# Designing a minibinder against an SRPBCC domain-containing protein

The target is an SRPBCC domain-containing protein from Pseudomonadota.

Target sequence: MDNHAAAGEDYARRLSIQAPIDRVYALLTTLEGIEAWWEGRVSGDPGELGELRFGAEDSDDYARIQVAGASFPSDVAWSVLEDSGYGDQVLDTTMVFHLQEELDASTCLTFRHQGLTPLLDCFVDCTTGWDHRLERIKRVAERDTA

Starting binder: MKEEVKELIRKYYYKIKEEVEGLEDKPTEEKLKRLRELIKEAKEENSQEKKVMAFLYIMNLKAQGLYDEPFEEVEKLFKELQ

Co-folded model of the target and the binder:
Amino acid sequence: MDNHAAAGEDYARRLSIQAPIDRVYALLTTLEGIEAWWEGRVSGDPGELGELRFGAEDSDDYARIQVAGASFPSDVAWSVLEDSGYGDQVLDTTMVFHLQEELDASTCLTFRHQGLTPLLDCFVDCTTGWDHRLERIKRVAERDTA
Amino acid sequence: MKEEVKELIRKYYYKIKEEVEGLEDKPTEEKLKRLRELIKEAKEENSQEKKVMAFLYIMNLKAQGLYDEPFEEVEKLFKELQ
């Protein structure tokens, strides 16, 4: 089974975030940052080549994720090593975050979950979950005015 | 997830993706009107088919960078159908 057959069918999202690029990058590359927008326990090493464990708030479900790349301040890539709920559907798929600084000092976040396609049984659940989480990243990044 | 929903996604995914691509240069109000129509039809007909079409429409707006603040209130109406 080849879940990589159709580029452009993968779940993707583009967001404008009214926050500096370094702030958005930190939300993707520190445990405290990731915990601020992930709804569940997060542990492990968020640095390049590290392994993260994402838990759920209301179940024993988890995902093990390798940080496949982290290039300050613009690029973060995560690969799924294991997902207890969705299993083989998402195994070896990649989440790619690209950040670009805009002229007004805001950040354009482009996200793609490579391999998460409409043919997967989990497509609706996973895309709905990402939509929610990406909005949380935006809200968390924008609320810190202290 | 459910086999009916998966079949509807297969049926409408490319149609809706192409429809949204064709709206790239249209006014935001025209895009909102179309989404409101899908939501209204989904509610009045109690139609899973129209719910899936609305879901794909919103998703493609977001994927193509065409989703912004005016869509948030309309999306709330869609989520109330769930």

All structures and effects on binding described here are computed predictions, not measurements.

## Design 1: Y13F+K17R

In helix 1, binder Y13 lies against target E9 and P118 and hydrogen-bonds to the E9 backbone, while binder K17 grazes E9. The design underperforms the starting binder in silico and cannot be placed reliably on the target. Phenylalanine lacks tyrosine's hydroxyl, so a lost hydrogen bond is a plausible cause, though K17R may contribute.

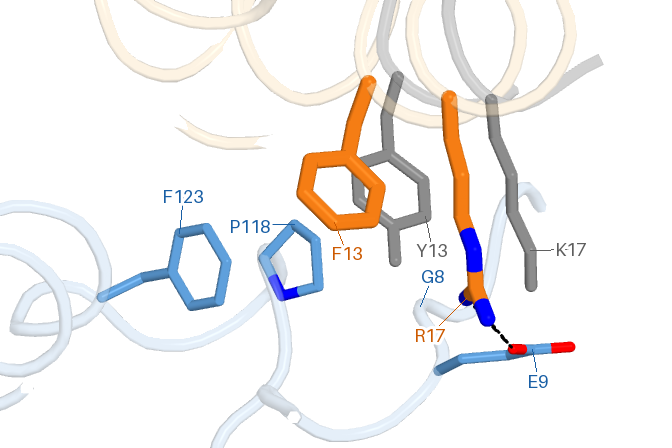
Y13F+K17R near target E9 and P118, with old side chains gray, new ones orange and target residues blue. The close-ups each come from a single predicted structure, whose polar contacts are dashed; the text counts only contacts that most of the models share.

## Design 2: E24F+F55I+I58S+M59A

In helix 3, binder F55 rests on target V124 and M59 on target F123; binder E24 and I58 have no stable contacts. This combination underperforms in silico, leaving the binding mode uncertain. Shrinking the helix 3 side chains probably removes hydrophobic packing.

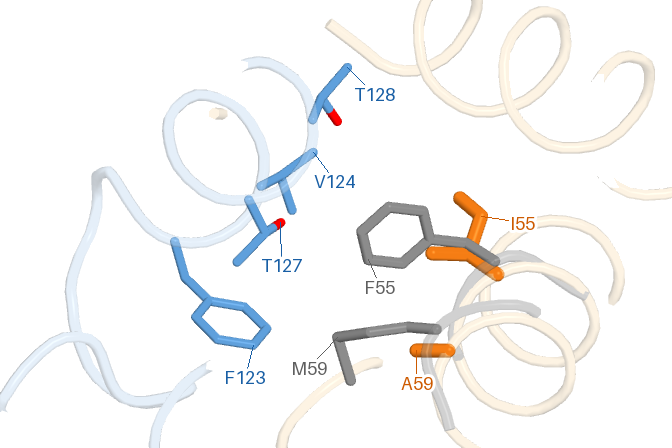
M59A and F55I near target F123 and V124.

## Design 3: F71S+F78H

Neither phenylalanine, both in binder helix 4, touches the target consistently. The design outperforms its parent in silico and becomes the new parent.

Binder H78 now sits against target V124 and T128 and hydrogen-bonds to D125, while S71 makes no lasting contact. Elsewhere, binder Y13 reaches target F123, M59 reaches target Y11, Q82 bonds to target D125, and E75 no longer sits near the like-charged target D131. Histidine offers both a flat ring and polar nitrogens, which may suit this mixed surface, but its effect cannot be separated from F71S.

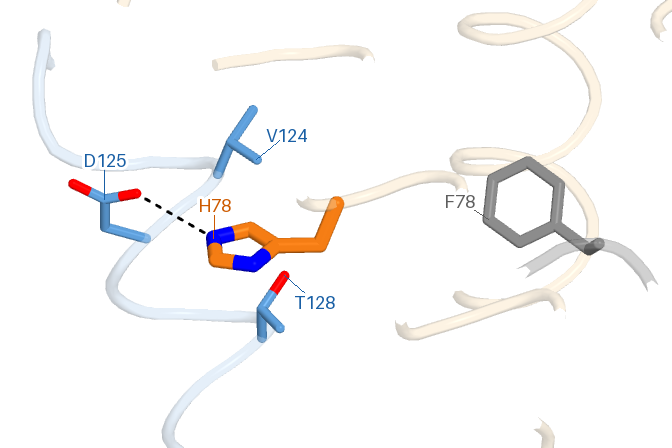
F78H beside target V124, D125 and T128.

## Design 4: Y14H+F55Y

Binder Y14 touches and hydrogen-bonds to target E9, and binder F55 covers target V124. In silico, the pair underperforms badly, and no dependable complex emerges. The hydroxyl added at 55 may be awkward beside a nonpolar valine, although either mutation could be responsible.

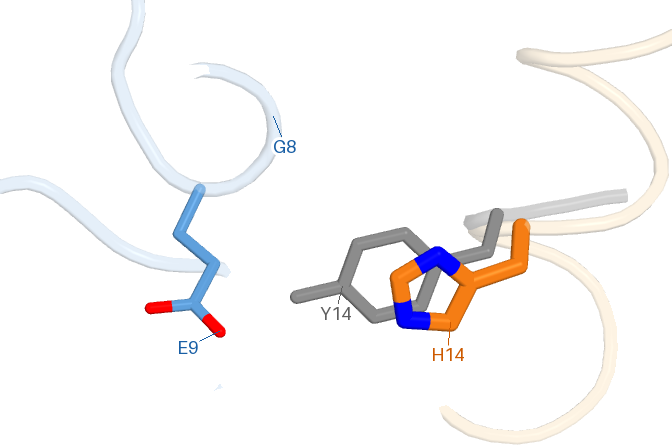
Y14H near target G8 and E9.

## Design 5: Y14H+K17H+M59I+K79E

Binder Y14 bonds to target E9, K17 contacts target G8, and M59 spans target Y11 and F123; binder K79 has no regular partner. The design outperforms the parent in silico, and all four mutations carry forward.

Binder H14 keeps the bond to E9, H17 only brushes G8, I59 retains Y11, and E79 stays off the interface. Binder Y13 regains its bond to the target E9 backbone and S71 meets target H132, while the binder's I9 loses target F123 and its Q82 loses target D125. No single mutation can take the credit, but H14 is evidently tolerated here, which casts suspicion on F55Y in design 4.

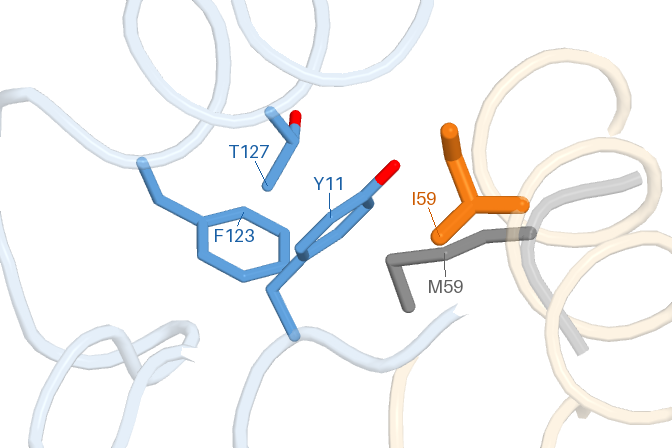
M59I near target Y11, F123 and T127.

## Design 6: H14N+A63F+G65Q+P70V

Binder H14 bonds to target E9, and A63 nestles against target A12. In the loop, binder G65 and P70 skim target R14 and E135, respectively. The result underperforms by a wide margin in silico, with no trustworthy placement. Phenylalanine may be too bulky for the space alanine fills, and replacing glycine and proline could reshape the loop.

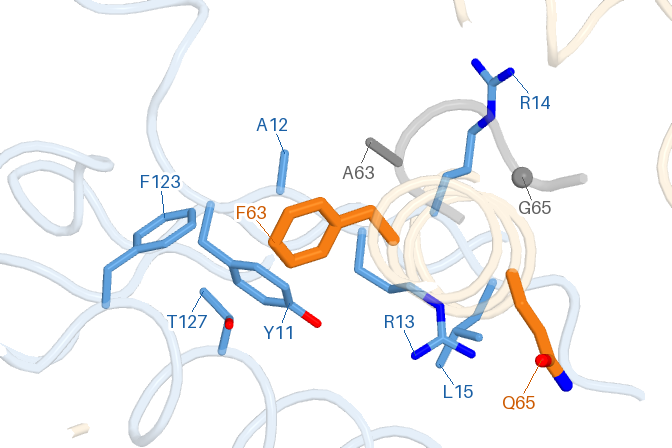
A63F and G65Q near target A12, R13 and R14.

## Design 7: F55L+P70R

Binder F55 leans on target V124, while binder P70 has only glancing contact with target E135. This design underperforms sharply in silico, and its docking is unresolved. Leucine may not reproduce the ring's packing, or the loop may need its rigid proline more than a charge opposite E135.

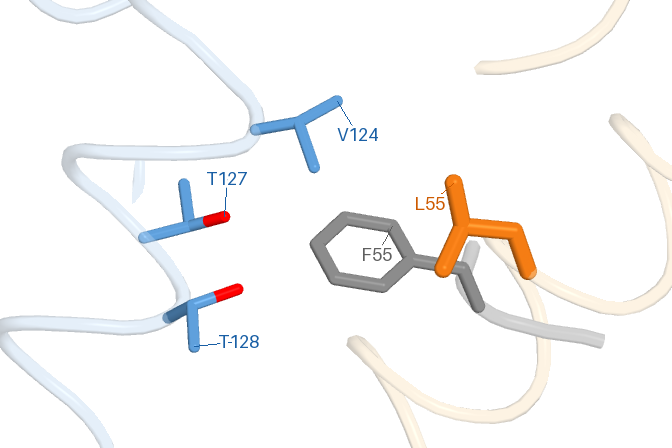
F55L near target V124, T127 and T128.

## Design 8: R10K+Q64L

Binder R10 lies along target L119 and hydrogen-bonds to its backbone; binder Q64 makes a backbone hydrogen bond to target R14. The design greatly outperforms the parent in silico and replaces it.

Both bonds disappear, leaving binder K10 and L64 in only faint contact with the same partners. The contacts do not explain the gain, and neither mutation is tested alone.

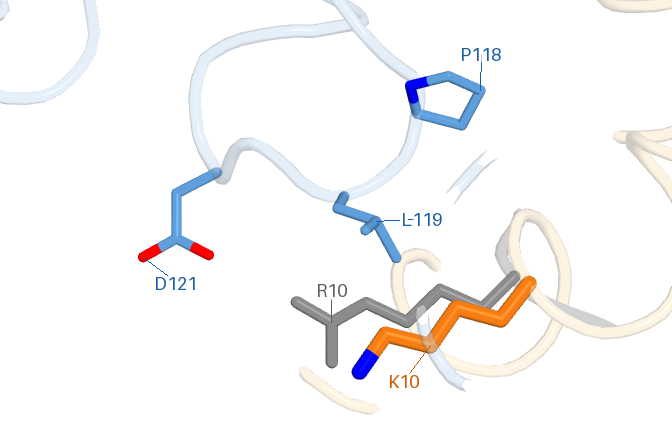
R10K near target P118, L119 and D121.

## Design 9: A63E+H78F

Binder A63 abuts target A12, while binder H78 contacts target V124, D125 and T128 and bonds to D125. In silico the design underperforms severely, without a credible binding mode. Restoring phenylalanine gives up that hydrogen bond, and glutamate may put a larger, charged group into a tight spot.

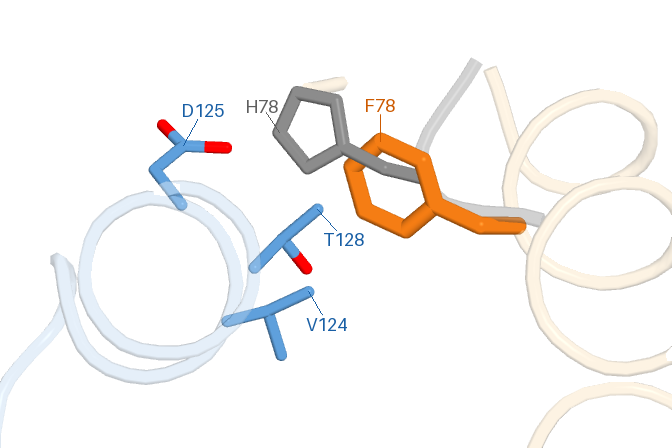
H78F beside target V124, D125 and T128.

## Design 10: I59L+K62S+P70L+E75D

Binder I59 touches target Y11. Binder K62 forms a salt bridge with target D131, pairs backbones with target R14, and lies against target R13 despite their like charges. Binder P70 grazes target E135 and R139, and E75 bonds to target H132.

The variant underperforms heavily in silico, and its position is uncertain. Serine cannot form the salt bridge and aspartate may fall short of H132, though the other mutations could also matter.

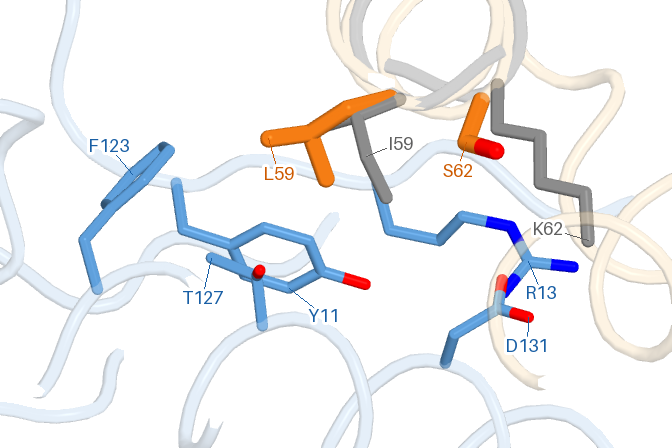
I59L and K62S near target Y11, R13 and D131.

## Design 11: H17K+A63K

Binder H17 now rests on target E9, and binder A63 on target A12. This pair underperforms by a large margin in silico, giving no reliable complex. Earlier parents accommodate K17, so A63K is the likelier cause. Designs with either charge at 63 have now lost ground, suggesting a limit on size.

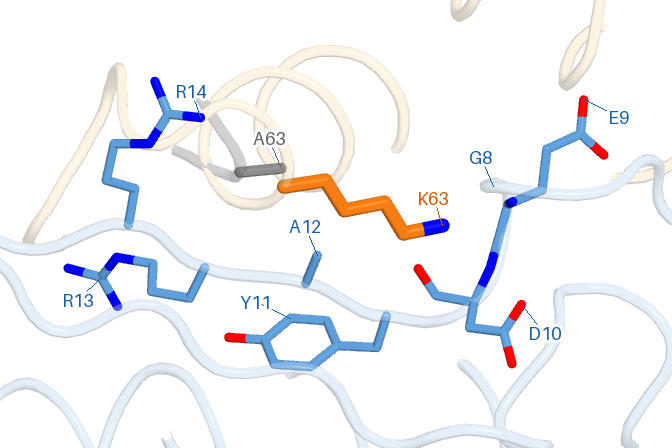
A63K near target Y11, A12 and R13.

## Design 12: I59M+S71N

Binder I59 contacts target Y11. Binder S71 now tucks against target D131, H132 and E135, hydrogen-bonding to the latter two. The design strongly underperforms in silico and cannot be confidently docked. Earlier parents tolerate M59, so asparagine may be disturbing a network fitted to serine's short hydroxyl, although the starting binder does dock with a disengaged F71.

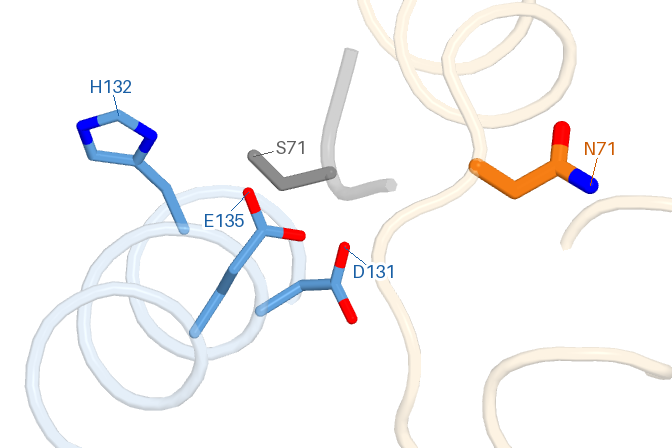
S71N among target D131, H132 and E135.

## Design 13: K10E+E72L

Binder K10 just reaches target L119, and binder E72 sits near the like-charged target E135. In silico, the design underperforms substantially.

Binder E10 packs against L119 and L72 removes the charge repulsion, but the binder shifts. Its F55 gains target F123, while its M1, Y13 and I59 lose target V124, F123 and Y11, respectively. A negative charge at 10 may suit this acidic target less well than lysine or arginine, though E72L remains a possible cause.

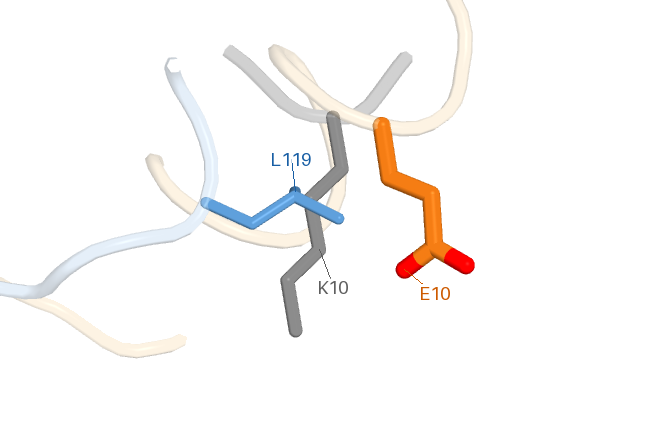
K10E beside target L119.

## Design 14: F55M+H78R

Binder F55 and H78 both touch target V124, and H78 also contacts T128 and bonds to D125. This design underperforms drastically in silico, with no well-defined arrangement. Arginine could in principle pair with D125, but two flexible chains may pack less well than the rings they replace.

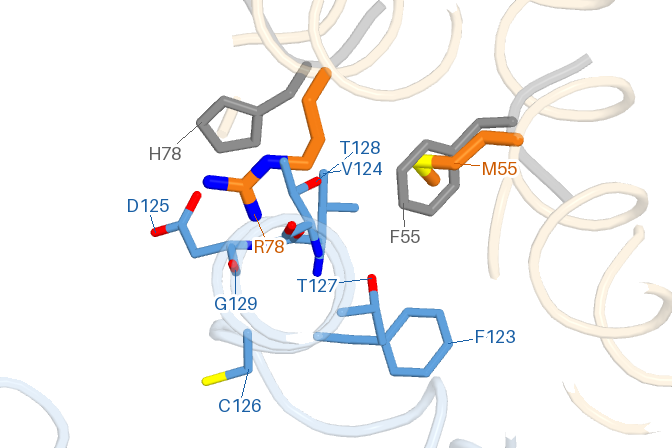
H78R and F55M near target V124, D125 and T128.

## Design 15: H14F+F55I

Binder H14 bonds to target E9, and binder F55 sits on target V124. Far underperforming the parent in silico, the variant has no convincing placement. Unlike histidine or tyrosine, phenylalanine has no side-chain donor for E9, and isoleucine may cover V124 poorly.

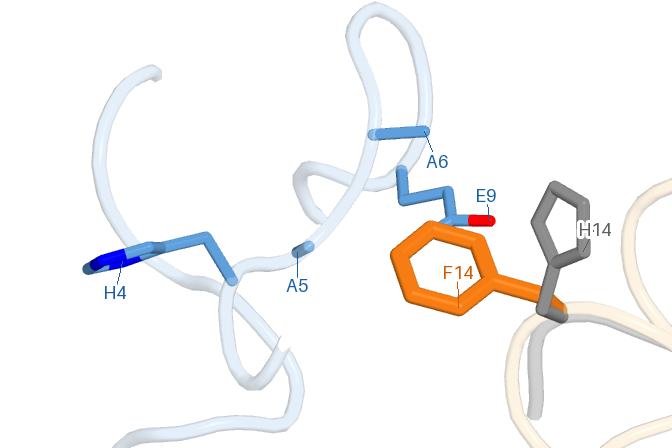
H14F near target A6 and E9.

## Design 16: I9A+K62R+A63V+E75H

Binder I9 contacts target P118, K62 bridges to target D131, A63 meets target A12, and E75 bonds to target H132. Together the mutations underperform severely in silico, leaving the complex undetermined. Lost packing at 9, crowding at 63 and altered polar geometry at 62 and 75 are all plausible causes.

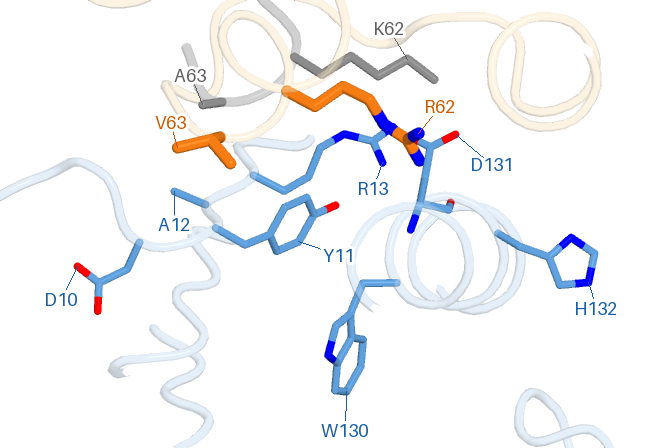
A63V and K62R near target A12, R13 and D131.

## Design 17: K62R+H78W

Binder K62 lies against target R13 and D131, while binder H78 bonds to target D125. The design underperforms by a long way in silico and lacks a dependable pose. Arginine keeps the charge and tryptophan keeps a ring with a donor, but both are bulkier and may not fit.

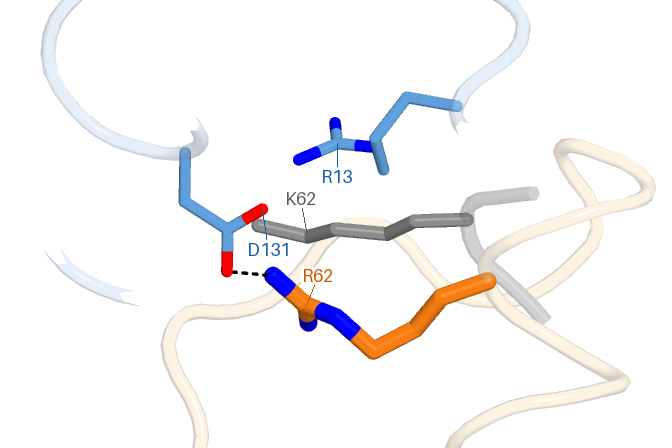
K62R beside target R13 and D131.

## Design 18: H17K+E24L+I58A+I59E

Binder H17 touches target E9, E24 forms a salt bridge with target R14, and I59 rests on target Y11; binder I58 has no persistent contact. In silico this design underperforms greatly, and its binding mode is unclear. Losing the salt bridge and placing a charge against the Y11 ring may both be costly.

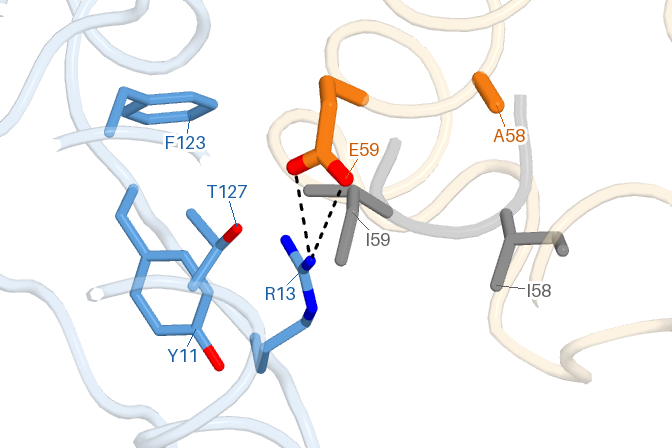
I59E and I58A near target Y11 and F123.

## What this target wants from a binder

Design 8 is the best overall. It far outperforms the starting binder in silico, has a confidently predicted interface, and carries R10K+Y14H+K17H+M59I+Q64L+F71S+F78H+K79E.

Final binder: MKEEVKELIKKYYHKIHEEVEGLEDKPTEEKLKRLRELIKEAKEENSQEKKVMAFLYIINLKALGLYDEPSEEVEKLHEELQ

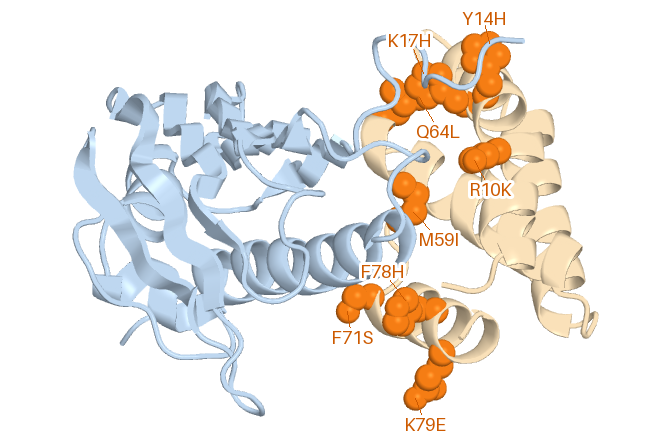
The final complex, with the target pale blue, the binder pale orange and side chains that differ from the start as orange spheres.

Because mutations always come in groups, individual preferences are inferences. On binder helix 1, the predictions favor K6 opposite target D121, I9 on target P118, and hydrogen-bonding rings at 13 and 14 facing target E9. Binder E24 supplies a negative charge for target R14.

On helix 3, they favor phenylalanine at 55 over target V124, a hydrophobic residue such as isoleucine at 59 on target Y11, lysine at 62 for target D131, and a small alanine at 63 against target A12. On helix 4, they favor polar side chains: S71 for target H132 and E135, E75 for H132, and H78 for target D125.

The predictions argue against replacing binder F55 or P70, enlarging A63, removing hydrogen-bond donors at 13, 14 or 78, and introducing negative charge at 10 or 59. Even substitutions that look conservative, such as K62R and S71N, appear only in designs that underperform in silico.